# Swapping residues in an antibody against a HicB antitoxin

The target was a type II toxin-antitoxin system HicB family antitoxin from a Poribacteria bacterium.

Target sequence: MVAMGYKDYIAHIFYSEEDGCFVGDLVGIRDIVCFHADSLEEIRTVFEETVNDYVLMCEELGRPAQKPVLENQAVAAG

Starting antibody Fv, numbered sequentially along each chain: VH: QVQLVQSGAEVKKPGSSVKVSCKASGGSRGISALSWVRQAPGQGLEWMGGIVPFPGNINYAQKFQGRVTITADESTSTAYMELSSLRSEDTAVYYCARIYFVDEEILLHVWGQGTTVTVSS VL: QSVLTQPPSVSEAPRQRVTISCSGSSSNTGTARINWYQQLPGKAPKLLIYYDEPRVSGVSDRFSGSKSGTSASLAISGLQSEDEADYYCAASDISDFTVVFGGGTQLTVL

In silico complex, binder last:
Amino acid sequence: MVAMGYKDYIAHIFYSEEDGCFVGDLVGIRDIVCFHADSLEEIRTVFEETVNDYVLMCEELGRPAQKPVLENQAVAAG
Amino acid sequence: QVQLVQSGAEVKKPGSSVKVSCKASGGSRGISALSWVRQAPGQGLEWMGGIVPFPGNINYAQKFQGRVTITADESTSTAYMELSSLRSEDTAVYYCARIYFVDEEILLHVWGQGTTVTVSS
Amino acid sequence: QSVLTQPPSVSEAPRQRVTISCSGSSSNTGTARINWYQQLPGKAPKLLIYYDEPRVSGVSDRFSGSKSGTSASLAISGLQSEDEADYYCAASDISDFTVVFGGGTQLTVL
Repeated sequence: MVAMGYKDYIAHIFYSEEDGCFVGDLVGIRDIVCFHADSLEEIRTVFEETVNDYVLMCEELGRPAQKPVLENQAVAAG
Repeated sequence: QVQLVQSGAEVKKPGSSVKVSCKASGGSRGISALSWVRQAPGQGLEWMGGIVPFPGNINYAQKFQGRVTITADESTSTAYMELSSLRSEDTAVYYCARIYFVDEEILLHVWGQGTTVTVSS
Repeated sequence: QSVLTQPPSVSEAPRQRVTISCSGSSSNTGTARINWYQQLPGKAPKLLIYYDEPRVSGVSDRFSGSKSGTSASLAISGLQSEDEADYYCAASDISDFTVVFGGGTQLTVL
């Protein structure tokens, strides 16, 4: 498993042998935002495009894009 | 801004197959979540199936199980829907739509322009 | 299997208000969230309302969604000829990644 960051979002990336591709999920948000690509060279680009698309989709829906929730200390203090 | 552009109209004979393409542009190149919806002339919208964010999670409406195959090619940012054993009642406009998960609901916010498939003898 | 029931057609005069209902047959209708789509003649559907009430950005405030008990409603006030379209409610089940559309309602502005 590999973690990547972009515009304050974090993705967890792993290889799925069942599907024969790399799969990534945005973590720390309630919305489900996933992506995949055939190679590690492509997955960084797909990740960044996916984050940009998520933010744009939220703007088009008229709702704030969710921000990642870091491990519970920040949320509990809030 | 994501746009979905579908392949052109098709005329098919009964018993054949059709494969409609849906290419993403103007935003994310990934086709990680896509739904296919058809609409027969004068009829309502009918969900056919979709590819969901987790690979290996392809769901088909029971009505189409066994006749529909949904695939994607990330290298070209293109998804495909193939419907086999065509009948005259498969005459419809076929749409692709991007799936978004918002507050645990499925939304179809971005749609392709539609592909008319006519099945006639 | 969930079924969403809509009236086949509704009509009302210009500048008036119309309401389109959407009711489910399942016991979970009271907890399911309803999305509303507009389909203009010859066009792809367009998402108007999601999660029962919020409007997609740019959708006129003449459109409003609501839910009461097991029934959801789309209201359109100040009716205009360009509102003539088919309207679909939809619900989803994220546990099996499925979408269900209502049968659609044809709106005529007389």

All structures and binding effects described here were predicted by a model, and none was measured in an experiment.

## Variant 1

Swapping heavy valine 102 to leucine and heavy histidine 109 to tyrosine was predicted to boost binding, and this variant became the parent sequence. Leu102 kept valine's contacts with target Met57 and Arg63 and also reached Asp31. Where histidine had rested against target Leu61, Tyr109 added Met57 and Glu60, hydrogen-bonding to the latter.

Both longer side chains probably covered this partly hydrophobic helix more fully, though neither could be credited alone. Elsewhere, heavy Phe101 gained a backbone hydrogen bond with target Ile32, while CDR-H2 lost some packing.

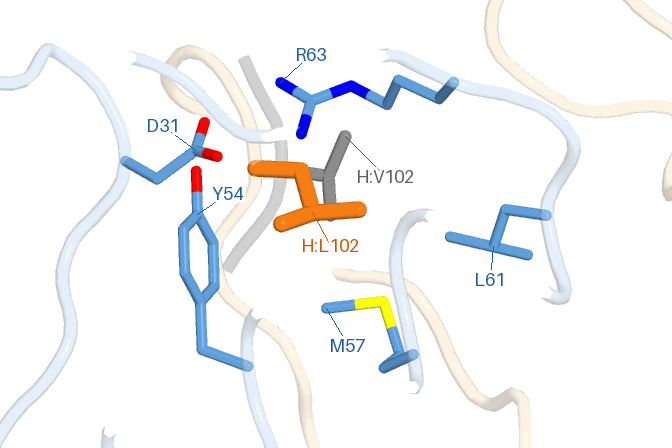
Heavy valine 102 (gray) to leucine (orange), with target Asp31, Met57 and Arg63 among the residues in blue. Only one of the repeated predictions is pictured each time, with dashes for its possible hydrogen bonds; the text goes by what most predictions agree on, which may be fewer bonds.

## Variant 2

With heavy phenylalanine 54 changed to tyrosine and light valine 56 to alanine, the design scored far below the parent sequence. Phe54 had lacked a steady contact, and tyrosine only grazed target Asp25 and Ile32. Alanine lost most of valine's packing against target Leu61, and neighboring light Ser57 traded hydrogen bonds to the target backbone at Glu59 and Gly62 for bonding at Leu61. Loosening this patch may explain the drop.

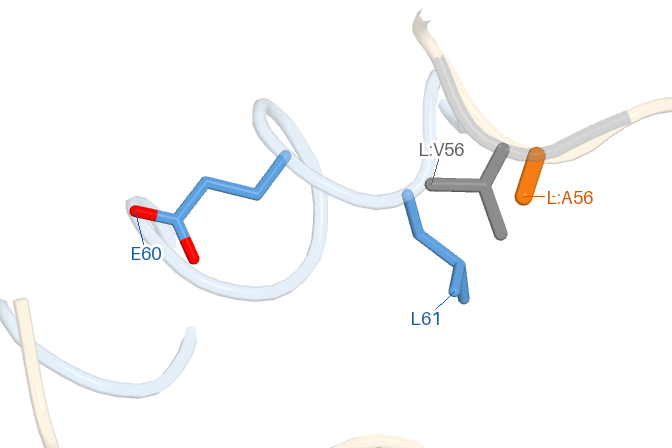
Light valine 56 to alanine, beside target Glu60 and Leu61.

## Variant 3

Heavy arginine 29 to lysine and heavy leucine 107 to valine left predicted binding about the same, so neither was kept. Arg29 had hydrogen-bonded to target Glu49 through its backbone, whereas lysine merely brushed that residue. Valine lost leucine's faint touch on target Leu61. These contacts were perhaps minor, or offset by heavy Phe54 settling against target Ile32.

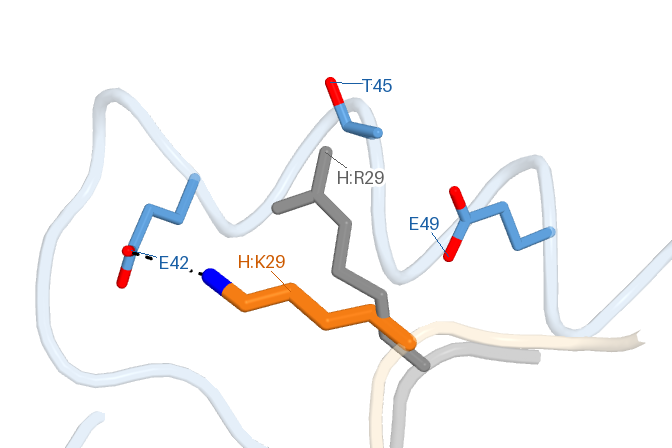
Heavy arginine 29 to lysine, with target Glu42, Thr45 and Glu49.

## Variant 4

Heavy serine 28 to arginine, paired with heavy tyrosine 100 to leucine, scored roughly level with the parent sequence and was set aside. Arginine exchanged serine's contacts with target Glu49 and Asp53 for a salt bridge to Glu42. Leucine lay against target Met57, as tyrosine had. Heavy Tyr109 and light Tyr50 lost hydrogen bonds, which may have cancelled any benefit from the new charge pair.

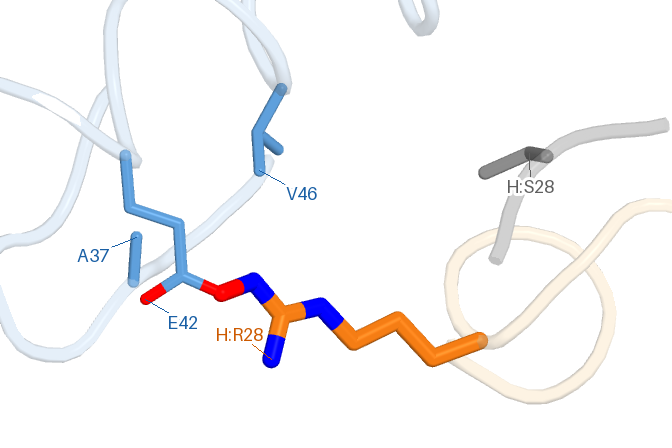
Heavy serine 28 to arginine near target Glu42 and Val46, with the old binder laid onto the new pose.

## Variant 5

Changing heavy leucine 102 to lysine and light valine 56 to tyrosine was predicted to destabilize the complex severely. The model could not place this variant reliably, leaving only the old contacts as clues. Lysine would have put a positive charge where leucine met target Asp31, Met57 and the likewise positive Arg63. Tyrosine may have been too bulky for valine's place against target Leu61.

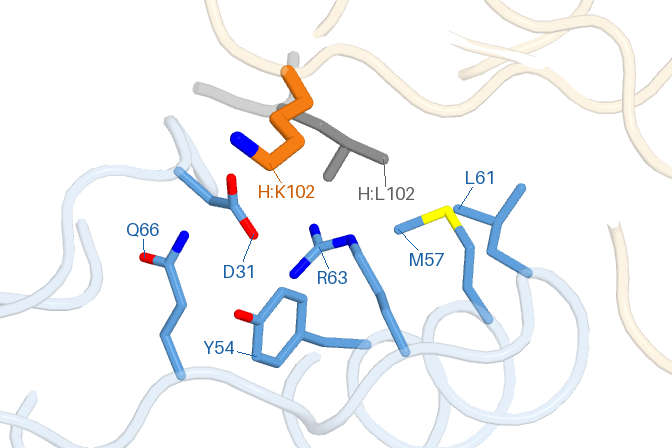
Heavy leucine 102 to lysine, among target Asp31, Met57 and Arg63.

## Variant 6

Heavy arginine 29 to histidine and light tyrosine 50 to tryptophan were together expected to hurt binding. His29 lost the backbone hydrogen bond to target Glu49 and only skimmed it. Trp50 preserved tyrosine's contacts with target Leu61 and Arg63, but its larger ring may have crowded its neighbors: light Val56 came away from Leu61, and heavy Leu102 from Arg63.

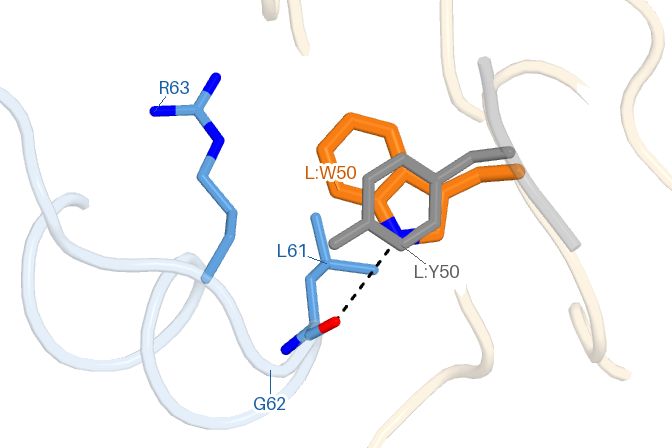
Light tyrosine 50 to tryptophan, beside target Leu61, Gly62 and Arg63.

## Variant 7

Light tyrosine 50 to arginine and light tyrosine 51 to phenylalanine made little difference to predicted binding, and the parent sequence stayed. Arg50 retained the packing against target Leu61 and Arg63 and extended its hydrogen bonding to the Gly62 backbone. Repulsion from Arg63 may have offset this, as may the lost salt bridge between heavy Asp103 and target Arg30. Phe51 gave up only a glancing contact with target Arg63.

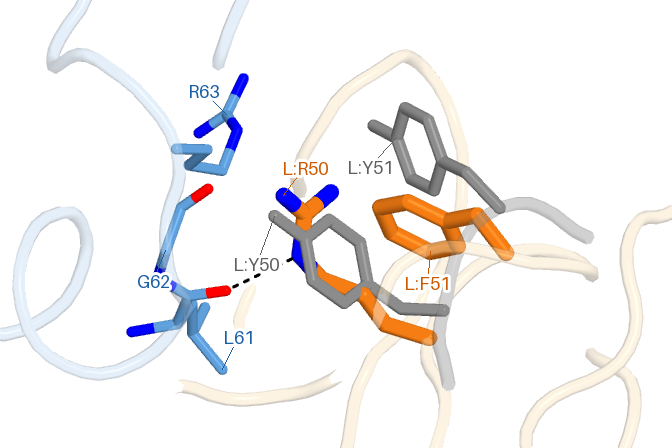
Light tyrosine 50 to arginine and tyrosine 51 to phenylalanine, with target Leu61, Gly62 and Arg63.

## Variant 8

Heavy phenylalanine 54 to valine and light tyrosine 51 to tryptophan were predicted to stabilize the complex, and both entered the parent sequence. Phenylalanine had found no lasting partner, but the compact valine nestled among target Asp19, Cys21, Val23 and His36. Tryptophan turned a faint contact with target Arg63 into full packing, as broad aromatic rings often do with arginine. Either gain could have outweighed the packing lost by heavy Pro53 and Leu102.

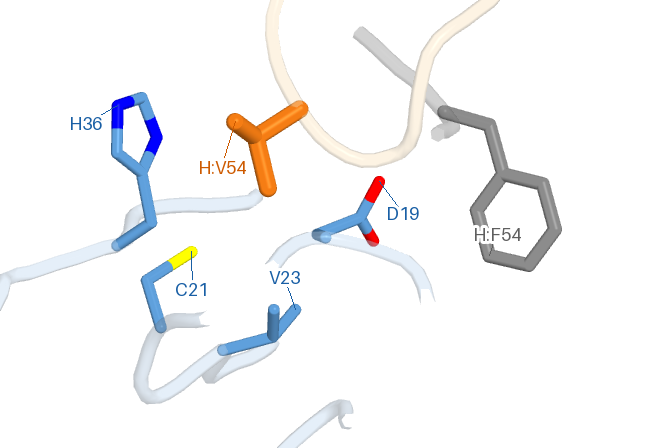
Heavy phenylalanine 54 to valine among target Asp19, Cys21, Val23 and His36, with the old binder laid onto the new pose.

## Variant 9

The combination of heavy leucine 102 to alanine and light tyrosine 50 to arginine scored far below the parent sequence. No trustworthy arrangement of the complex emerged. Leucine had lain against target Asp31 and Met57, and tyrosine against Leu61. Because Arg50 had been tolerated in variant 7, shortening Leu102 was the likelier cause, although the surrounding residues differed between those designs.

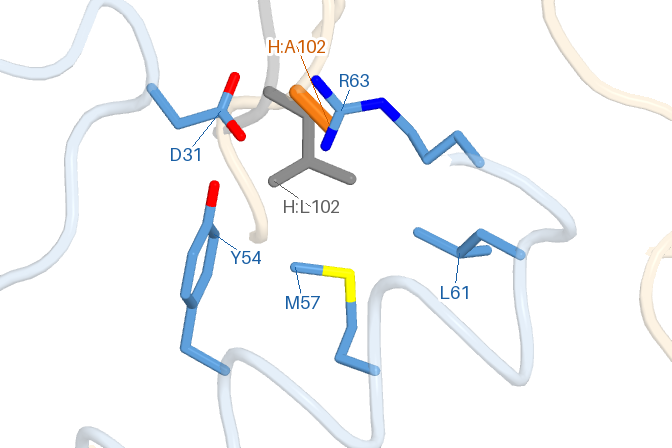
Heavy leucine 102 to alanine, with target Asp31, Tyr54 and Met57.

## Variant 10

Swapping heavy tyrosine 100 to arginine and light serine 57 to isoleucine was predicted to diminish binding sharply. Arg100 stayed against target Met57 and added a salt bridge to Asp53. Ile57 kept the backbone pairing with target Glu60 but, lacking serine's hydroxyl, lost the hydrogen bonds to the Glu59 and Gly62 backbone. That loss, along with altered packing in CDR-H1 and CDR-H2, plausibly outweighed the salt bridge.

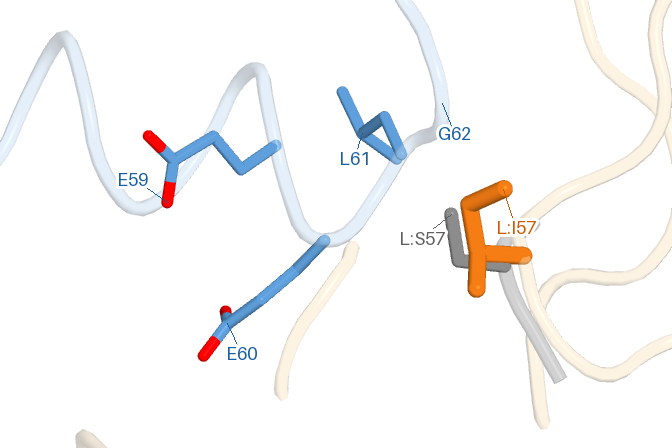
Light serine 57 to isoleucine, beside target Glu59 through Gly62.

## Variant 11

Heavy tyrosine 100 to glutamine with light tyrosine 50 to histidine scored below the parent sequence. Gln100 still met target Met57, and His50 still touched and hydrogen-bonded to target Leu61, so the direct contacts did not explain the result. Farther away, heavy Arg29 lost its hold on target Val46 and Glu49, which may have contributed.

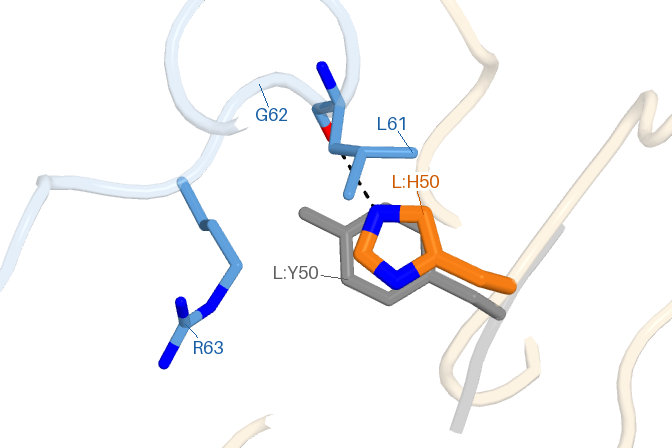
Light tyrosine 50 to histidine, near target Leu61, Gly62 and Arg63.

## Variant 12

Heavy serine 28 to proline and heavy tyrosine 100 to aspartate were expected to help binding, and the pair was carried forward. Proline kept serine's packing against target Glu49 and Thr50 and added Asp53, and its ring may also have stiffened the loop. Aspartate touched target Met57 just as tyrosine had, offering no evident reason for a gain. Light Tyr50 also regained contact with target Arg63.

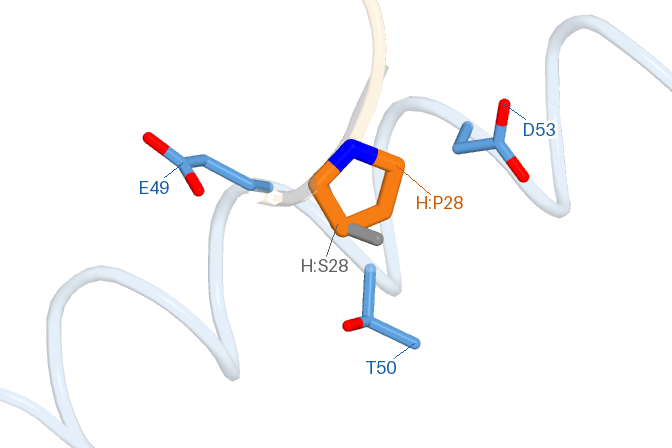
Heavy serine 28 to proline, with target Glu49, Thr50 and Asp53.

## Variant 13

Heavy aspartate 103 to glutamate and light valine 56 to glutamate were predicted to destabilize the complex greatly. The variant's placement was too uncertain to reveal new contacts. Asp103 had formed a salt bridge with target Arg30 and a backbone hydrogen bond to Asp31, a geometry that a longer side chain might have strained. Glu56 would have set a charge against the target's hydrophobic Leu61, close to its acidic Glu60.

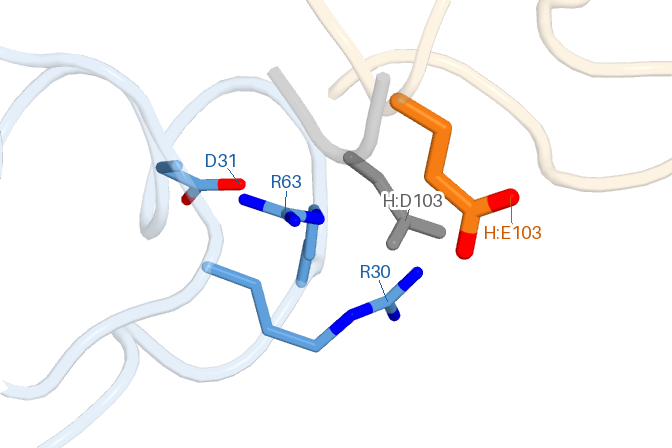
Heavy aspartate 103 to glutamate near target Arg30, Asp31 and Arg63, with the variant laid onto the earlier design's pose.

## Variant 14

After heavy aspartate 100 was changed to glycine and heavy tyrosine 109 to asparagine, the design scored far below the parent sequence. Glycine retained only a trace of the contact with target Met57. Asparagine also just grazed Met57, losing tyrosine's hydrogen bond to target Glu60 and its packing against Glu60 and Leu61. The antibody shifted, and heavy Phe101 lost its backbone bond with target Ile32, suggesting that the larger side chains had braced CDR-H3.

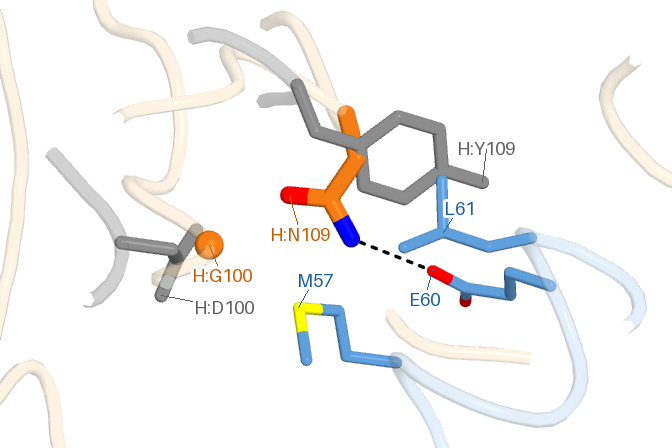
Heavy tyrosine 109 to asparagine and aspartate 100 to glycine, with target Met57, Glu60 and Leu61.

## Variant 15

Heavy phenylalanine 101 to isoleucine and light serine 95 to aspartate were predicted to be roughly neutral and were not adopted. Ile101 kept the backbone hydrogen bond with target Ile32 and added packing there, while heavy Gln1 lost touch with target Leu56. Neither residue at light position 95 engaged the target steadily. Heavy position 101 may have contributed mainly through its backbone.

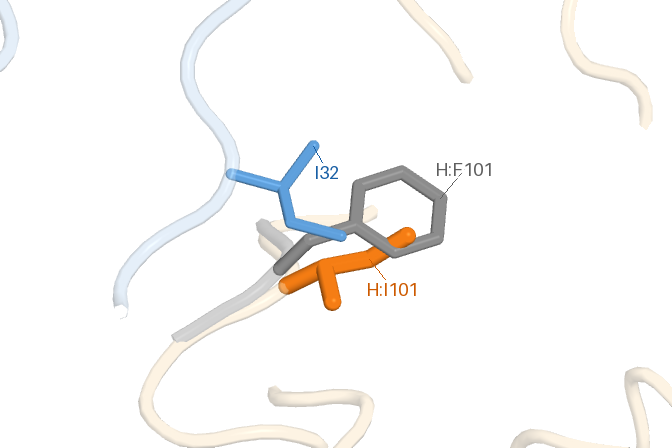
Heavy phenylalanine 101 to isoleucine, beside target Ile32.

## What the predictions favored

Variant 12 was the best design and scored far above the start in predicted binding. It carried heavy Pro28, Val54, Asp100, Leu102 and Tyr109, together with light Trp51.

Final sequence: VH: QVQLVQSGAEVKKPGSSVKVSCKASGGPRGISALSWVRQAPGQGLEWMGGIVPVPGNINYAQKFQGRVTITADESTSTAYMELSSLRSEDTAVYYCARIDFLDEEILLYVWGQGTTVTVSS VL: QSVLTQPPSVSEAPRQRVTISCSGSSSNTGTARINWYQQLPGKAPKLLIYWDEPRVSGVSDRFSGSKSGTSASLAISGLQSEDEADYYCAASDISDFTVVFGGGTQLTVL

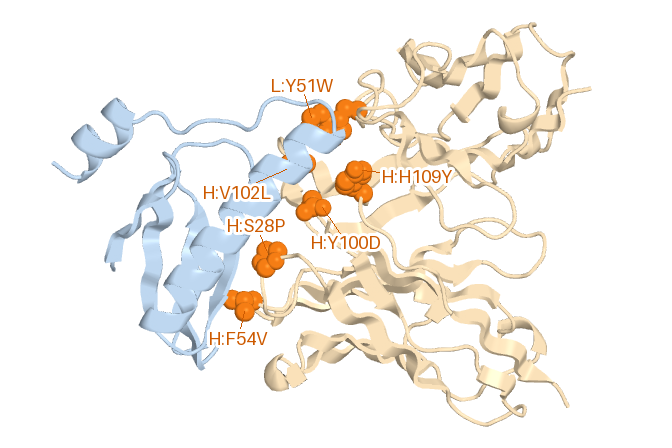
The whole final complex, with the target pale blue, the binder pale orange and the side chains that differ from the start as orange spheres.

Because the swaps came in pairs, preferences at single positions remained inferences. Above all, the predictions favored close coverage of the target from Met57 to Arg63. That meant leucine at heavy 102 against Met57, valine at light 56 against Leu61, and tryptophan at light 51 against Arg63. Tyrosines at heavy 109 and light 50 combined packing with hydrogen bonds, while serine at light 57 bonded to the backbone at the helix end.

Around this core, the favored design set a compact heavy Val54 on the target's strands and heavy Pro28 along its helix. It also kept complementary charges, with heavy Arg29 and Arg98 facing target Glu49 and Asp53, and heavy Asp103 and Glu104 facing target Arg30.

The predictions disfavored designs that put lysine or alanine at heavy 102, shrank heavy Tyr109, removed the hydroxyl of light Ser57, or made light Val56 smaller, bulkier or charged. New salt bridges brought no net predicted gain when existing packing and hydrogen bonds were lost alongside them.